Side-chain swaps in a minibinder against a Sphingomonas koreensis ATPase

The target was an ATPase from Sphingomonas koreensis, and the sequence used may represent a single domain of the protein.

Target sequence: MTPPEHAKFIVERRLPGSPAHAFRFWAEPDLKRIWTGCHADWEELENRFAFSPGAIESVRWRMPDGQEFAVRIHYFEILAAQRIVYAYDMALGGRCISVSLVTVEFVPADGETLMRFTEQAAFLDGSDSAARIAGTHEGFDRLVLLMAEAHNA

The starting design was a helical minibinder of 67 residues.

Starting sequence: SSLRKYFLEALPRMSVSSFKWLSSKFINRFKKDPEMISGLENLLKKGEIKSKEMKELVKEYIEKLKQ

Predicted structure:
């Protein structure tokens, strides 16, 4: 039995656009889905978007090896263009592998946004924060790319 | 363009799945960007792309952009 490993980490990103623009990529289902779901070879099985305090959002995929990967998000606070607070878990093959509390903050920065993403995680499967941090940066690279595309249009 | 800059900065840490999806999504924008091919070739030359699979995908993408 693997004991839980706990970690806190902060990812800061400068985003090309205003806090209101950045916030849309979290608040609007078509925009959120794009940067959080860049998995060309995964089959989406469920996508239930819900973005309000007290709401539960869920997404589930089938990976190429046949296992299911699932994320559930529980929202606690949503302040438009300013802050989002939520908890989320991840399940692999039906087994919960991690649970996290997240705070996302948006601050104006000379026509752009400084986004601060703070995660406090419990890892239940022997993984560690290094992999989670790397995956978080990869997801935010996609967010930046999509925002940059819109800005240059 | 800022899109080219961000894509080239992100590429060394992209997963294969993300690269396939994002490269396909932006192909028409990058065909209109004459510095994109040289940027990709530079990443390959400098050894910035470590995975053999990713190197092959990037080489294929360069050829698609030339078409």
């Amino acid at each position: 039995m693997t004991p839980p490993e706990h970690a806190k980490f902060i990812v800061e990103r400068r985003l090309p656009g205003s806090p209101a623009h950045a916030f849309r990529f979290w608040a609007e289902p078509d925009l959120k889905r794009i940067w959080t779901g860049c998995h060309a070879d995964w089959e989406e099985l469920e996508n239930r978007f819900a973005f309000s305090p007290g709401a539960i959002e869920s997404v589930r995929w089938r990976m190429p090896d046949g296992q299911e990967f699932a994320v559930r998000i529980h929202y606690f606070e949503i302040l438009a263009a300013q802050r989002i607070v939520y908890a989320y878990d991840m399940a692999l093959g039906g087994r919960c592998i991690s649970v996290s509390l997240v705070t996302v903050e948006f601050v104006p920065a000379d026509g752009e946004t400084l986004m601060r993403f703070t995660e406090q995680a419990a890892f239940l499967d022997g993984s560690d924060s290094a992999a989670r941090i790397a995956g978080t940066h990869e997801g935010f690279d996609r967010l930046v790319l999509l925002m940059a595309e819109a800005h240059n249009a | 363009s800022s899109l080219r800059k961000y894509f080239l900065e992100a590429l060394p840490r992209m997963s294969v799945s993300s690269f396939k999806w994002l490269s396909s999504k932006f192909i028409n924008r990058f065909k209109k960007d004459p510095e994109m091919i040289s940027g990709l070739e530079n990443l390959l030359k400098k050894g910035e792309i470590k995975s053999k699979e990713m190197k092959e995908l990037v080489k294929e993408y360069i050829e698609k952009l030339k078409q």

The site on the target lay mainly along the helix running through Glu138, Asp141, Arg142, Val144, Leu145, Leu146, Ala148, Glu149 and Asn152. It was flanked by Arg13, Pro16 and Glu112, and by a stretch containing Ile34, Cys38, His39 and Ala40. The binder met this surface with its first two helices and the loop between them.

All structures and binding effects described here are predictions, and none was measured. Each candidate carried a single swap in the binder and was compared with the baseline, the best design up to that point.

(1) L3K replaced a leucine in the binder's first helix that rested against the target's Leu145 and Glu149. The candidate was expected to be a much weaker binder, and the starting design remained the baseline. Lys3 touched Ala148 and Glu149, but it no longer reached Leu145 and formed no salt bridge with the glutamate. The swap probably gave up hydrophobic contact without gaining a charge pair in return.

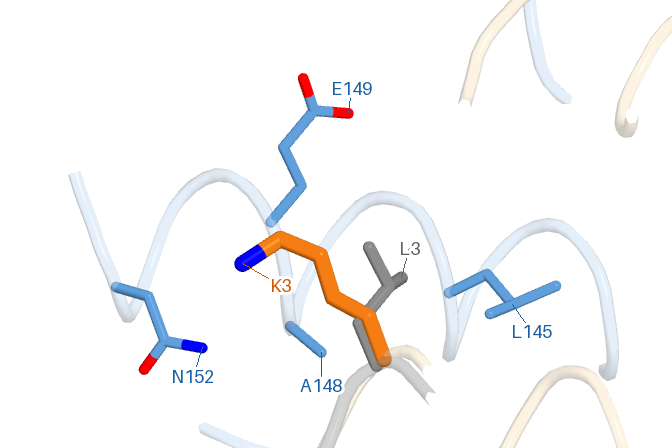
The L3K swap beside target Leu145, Ala148, Glu149 and Asn152, with the old side chain gray, the new one orange and target residues blue. Each close-up shows one of several predicted models, with close polar atoms joined by dashes; some don't hold up in repeat predictions, and the text doesn't count them.

(2) A10K put a long, positively charged side chain in place of a first-helix alanine that lay against the target's Asp141. A much weaker binder was expected, and the swap was dropped. The complex could not be modelled reliably, so the contacts offered no explanation. A nearby aspartate was evidently not enough to make lysine suitable here.

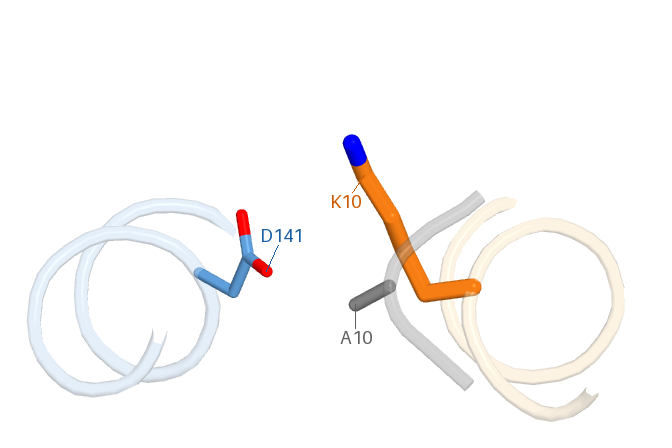
The A10K swap, shown with target Asp141.

(3) K25R altered a lysine in the binder's second helix that touched the target's Leu146 and formed a salt bridge with Glu149. This candidate was expected to be a stronger binder and became the baseline. Arg25 kept the same partners, so the gain did not come from an obvious new contact. Its broad, flat guanidinium group may have engaged the carboxylate more effectively than the lysine amine, while the rest of the side chain still covered Leu146.

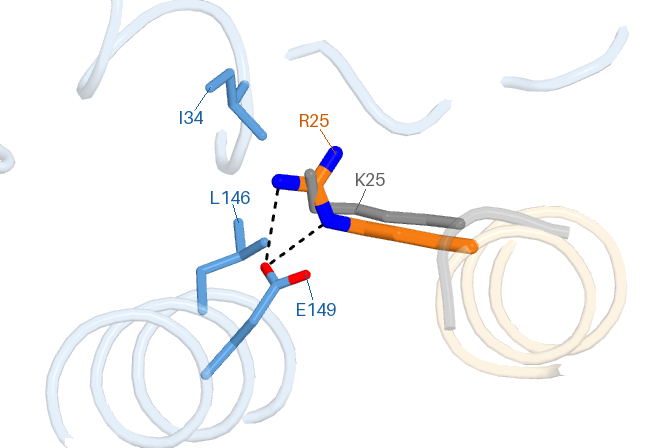
The K25R swap near target Ile34, Leu146 and Glu149.

(4) F26I removed a second-helix aromatic ring that sat against the target's Leu145 and Glu149. The result was expected to be a much weaker binder and was not kept. Ile26 missed Leu145 and only grazed Glu149, and the binder's Ser18 lost its hydrogen bond to the target's Glu138. Isoleucine is hydrophobic, but it was probably too short to span the distance that the ring had covered.

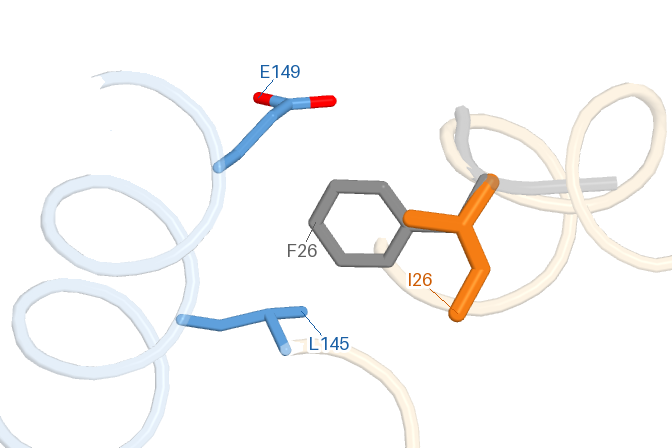
The F26I swap with target Leu145 and Glu149.

(5) Y6V shortened a first-helix tyrosine that contacted the target's Pro16, Val144 and Ala148 and, in the baseline, hydrogen-bonded to Glu112. The candidate was expected to be a weaker binder, so Tyr6 stayed. Val6 touched Leu145 and Ala148 but reached none of the tyrosine's other partners. Elsewhere on the binder, Leu3 left Leu145, Ala10 left Asp141, and Arg13 lost its salt bridge to Asp141, while Ser15 and Ser18 made new contacts with Glu138. The large ring seemed to have helped seat the whole first helix.

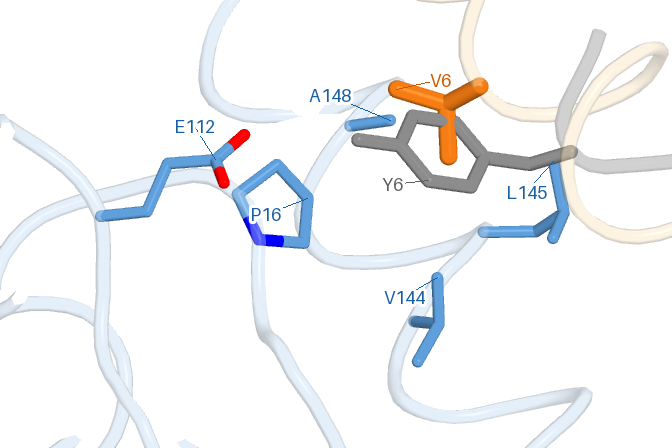
The Y6V swap among target Pro16, Glu112, Val144, Leu145 and Ala148.

(6) R25E reversed the charge of the binder arginine that lay against the target's Leu146 and paired with Glu149. The expectation was a much weaker binder, and the baseline stood. Glu25 made no lasting contact with the target, and the binder's Leu3 also lost touch with Glu149. Removing the salt bridge was the likely cost, perhaps compounded by repulsion between the two carboxylates.

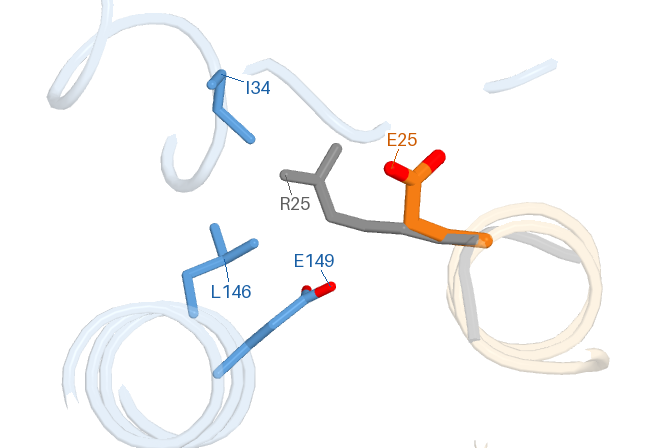
The R25E swap near target Ile34, Leu146 and Glu149.

(7) R13W replaced the binder's Arg13, a first-helix residue that touched the target's Asp141 and formed a salt bridge with it, but also lay close to the like charge of the target's own Arg13. This candidate was expected to be a weaker binder and was set aside. Trp13 found no stable partner. The binder's Ala10 lost contact with Asp141, and the Ser15 backbone and Ser18 lost hydrogen bonds to Glu138, although Ser15 now leaned on Glu138 and Leu22 on Asp141. The salt bridge was apparently worth more than any relief from repulsion between the arginines.

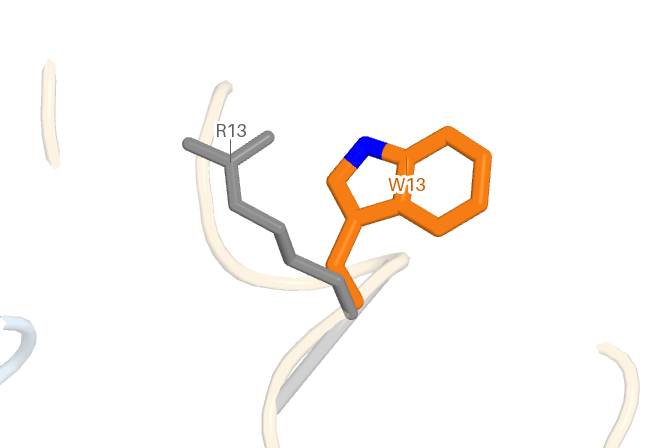
The R13W swap, with the old binder laid onto the new pose and no target residue near enough to be drawn.

(8) R25I placed a branched hydrophobic side chain where the binder's arginine had met the target's Leu146 and Glu149. It was expected to give a much weaker binder, and Arg25 was retained. Ile25 held no consistent contact, even with Leu146. The binder's Arg29 took up a salt bridge with Glu149, but this did not make good the loss. Position 25 appeared to need reach as well as positive charge.

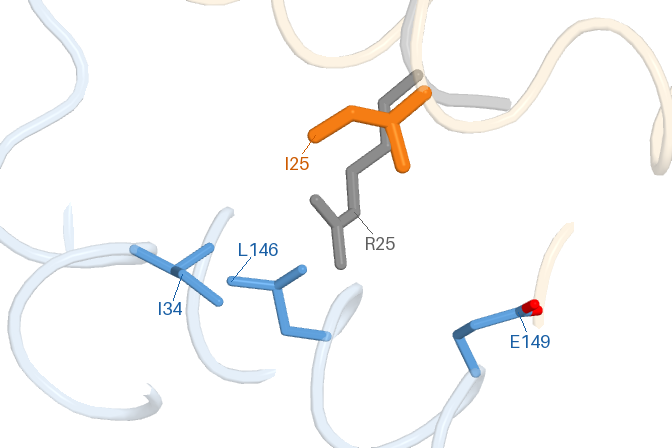
The R25I swap, shown with target Ile34, Leu146 and Glu149.

(9) F26L substituted leucine for the binder phenylalanine that contacted the target's Leu145 and Glu149. A much weaker binder was expected, which left the baseline unchanged. Leu26 kept contact with Glu149 but not with Leu145, while the binder's Ser17 gained a hydrogen bond to the backbone of the target's Cys38. Leucine and isoleucine had both fallen short of Leu145, which suggested that the length and flat face of the ring mattered more than hydrophobicity alone.

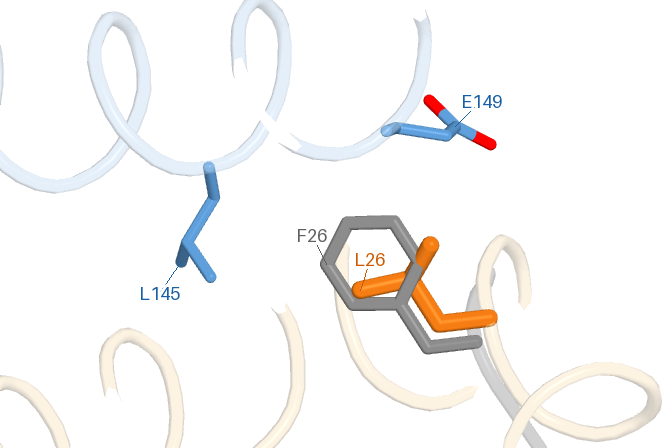
The F26L swap beside target Leu145 and Glu149.

(10) S17D added a negative charge near the start of the binder's second helix, where serine only brushed the target's Cys38, His39 and Ala40. The candidate was expected to be neither a stronger nor a weaker binder, and the swap was not carried forward. Asp17 sat near the like-charged Asp41 of the target, and the binder's Arg25 made additional contact with Glu149. This peripheral position was probably exposed enough for water to soften the repulsion.

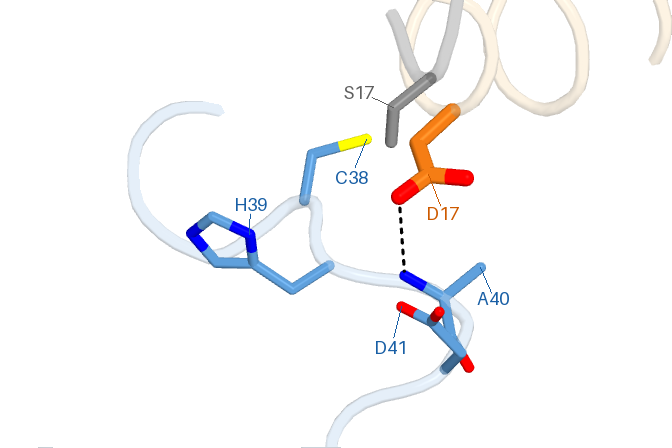
The S17D swap with target Cys38, His39, Ala40 and Asp41.

(11) L22H introduced a polar ring in place of a second-helix leucine that rested on the target's Arg142 and Leu145. This design was expected to be a much weaker binder and was discarded. His22 touched the same residues, but the binder's Ser18 lost its hydrogen bonds to Glu138 and Arg142, and Tyr6 lost contact with Ala148. The imidazole may have fitted poorly against the nonpolar parts of its partners and disturbed the surrounding interface.

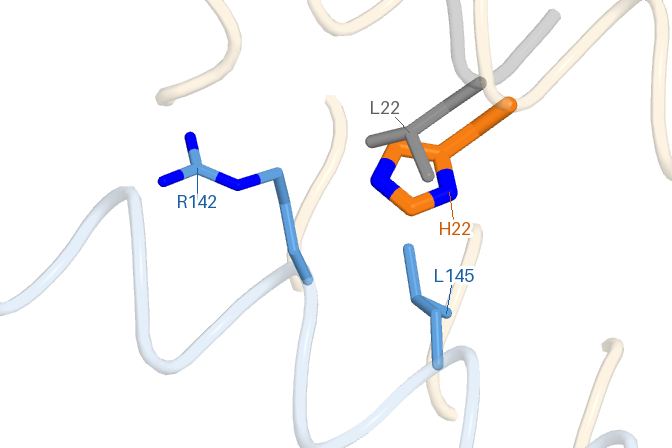
The L22H swap next to target Arg142 and Leu145.

(12) R25A trimmed to a methyl group the binder side chain that covered the target's Leu146 and paired with Glu149. The candidate was expected to be a much weaker binder, so the baseline was kept. No trustworthy arrangement of the complex emerged, and new contacts could not be assigned. Because alanine adds neither bulk nor an opposing charge, the result suggested that simply losing the long, basic side chain was costly.

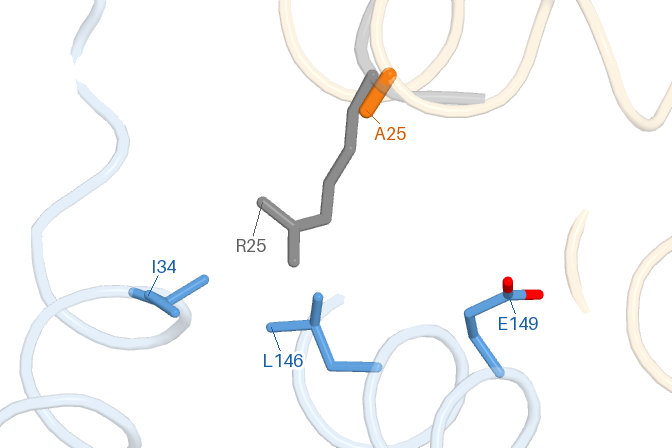
The R25A swap near target Ile34, Leu146 and Glu149.

(13) W21F reduced the size of a second-helix aromatic residue that lay against the target's Ile34 and Cys38. A stronger binder was expected, and this candidate, carrying both K25R and W21F, became the baseline. Phe21 kept the same partners. The binder's Arg25 gained contact with Glu149 beyond its salt bridge, while Leu22 lost contact with Leu145. The smaller ring may have suited this hydrophobic patch better, although the contacts did not clearly explain the gain.

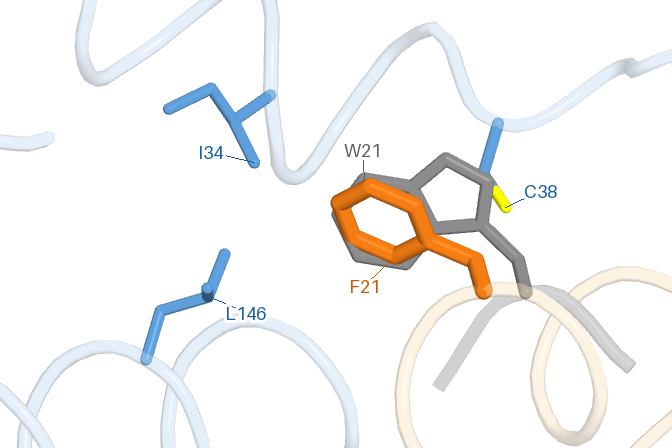
The W21F swap with target Ile34, Cys38 and Leu146.

(14) A10Y put a large aromatic side chain in place of the first-helix alanine that touched the target's Asp141. The candidate was expected to be a stronger binder and was adopted as the baseline, with the earlier two swaps retained. Tyr10 lay across Asp141, Val144 and Leu145 and hydrogen-bonded to the target's Arg13, and the binder's Leu22 gained contact with Arg142. The ring probably covered hydrophobic surface that alanine had left open, while presenting a polar group that, unlike lysine, would not repel the target arginine.

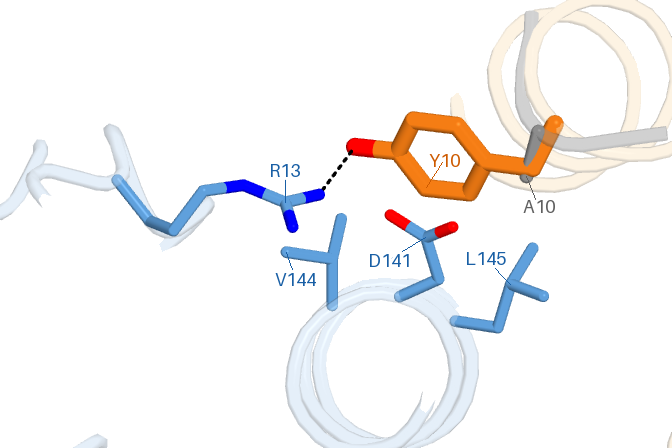
The A10Y swap among target Arg13, Asp141, Val144 and Leu145.

(15) F26L was tried again, now alongside Tyr10 and Phe21, with Phe26 still resting on the target's Leu145 and Glu149. Here too it was expected to yield a much weaker binder, and the baseline held. Leu26 touched only Glu149. The binder's Leu22 regained contact with Leu145, but Tyr10 lost it. The neighboring residues apparently could not stand in for the ring at position 26.

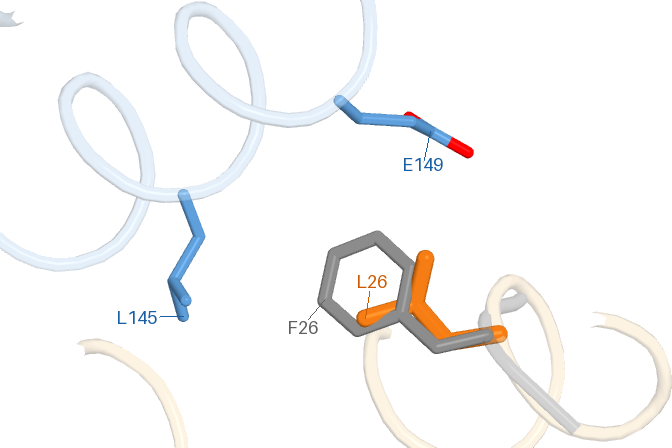
The F26L swap in the baseline containing Tyr10 and Phe21, shown with target Leu145 and Glu149.

(16) Y10K exchanged for lysine the binder tyrosine that contacted the target's Asp141, Val144 and Leu145 and hydrogen-bonded to its Arg13. The candidate was expected to be a much weaker binder, and Tyr10 was kept. Lys10 touched Asp141 and formed a salt bridge with it, but it left Val144 and Leu145 and brought a positive charge close to the target's Arg13. The binder's Ser15 lost its backbone hydrogen bond to Glu138, while Ser18 gained contact with Arg142. Lost hydrophobic contact and added repulsion probably outweighed the salt bridge. Repulsion could also explain why lysine had fared so much worse than alanine in candidate 2.

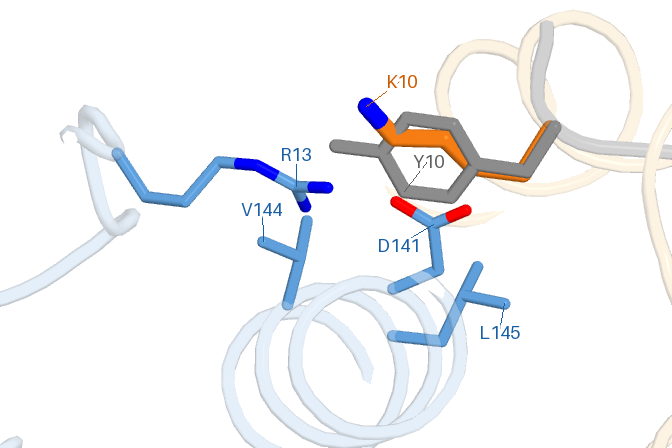
The Y10K swap with target Arg13, Asp141, Val144 and Leu145.

The best design overall was candidate 14, which combined A10Y, W21F and K25R. It was expected to be a much stronger binder than the starting design, and its interface was predicted with confidence.

Final sequence: SSLRKYFLEYLPRMSVSSFKFLSSRFINRFKKDPEMISGLENLLKKGEIKSKEMKELVKEYIEKLKQ

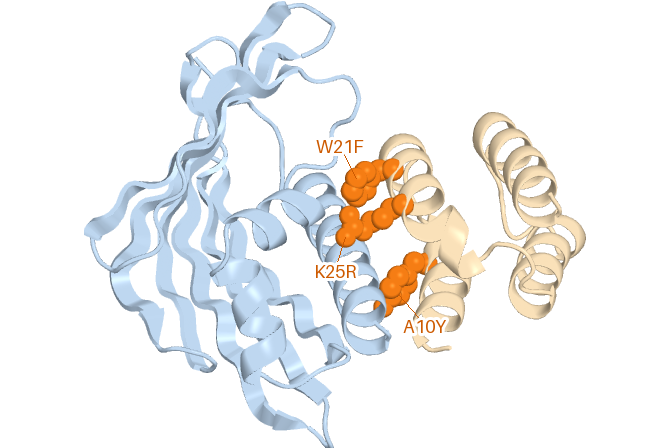
The whole final complex, with the target pale blue, the binder pale orange and the side chains that differ from the start shown as orange spheres.

The predictions favored a binder that covered the target's Leu145 and its neighbors with well-fitted hydrophobic side chains. On the binder, this meant leucine at positions 3 and 22, phenylalanine at 26, and tyrosines at 6 and 10, whose rings reached Val144 and whose hydroxyls could meet polar residues at the edge of the site. Phenylalanine was preferred to tryptophan at position 21, against the target's Ile34 and Cys38.

Around this core, the predictions favored arginine at binder position 25, spanning the target's Leu146 and Glu149, and at position 13, paired with Asp141. The binder's Ser15 and Ser18 hydrogen-bonded to Glu138, and several candidates expected to be weaker binders lost such bonds, but neither serine was swapped directly. The contacts made by binder Ser2, Phe7 and Arg29 were likewise untested, while position 17 tolerated aspartate without benefit. The changes to avoid, on these predictions, were lysine at 3 or 10, histidine at 22, smaller aliphatic residues in place of the rings at 6 and 26, and loss of the long, positively charged side chain at 13 or 25.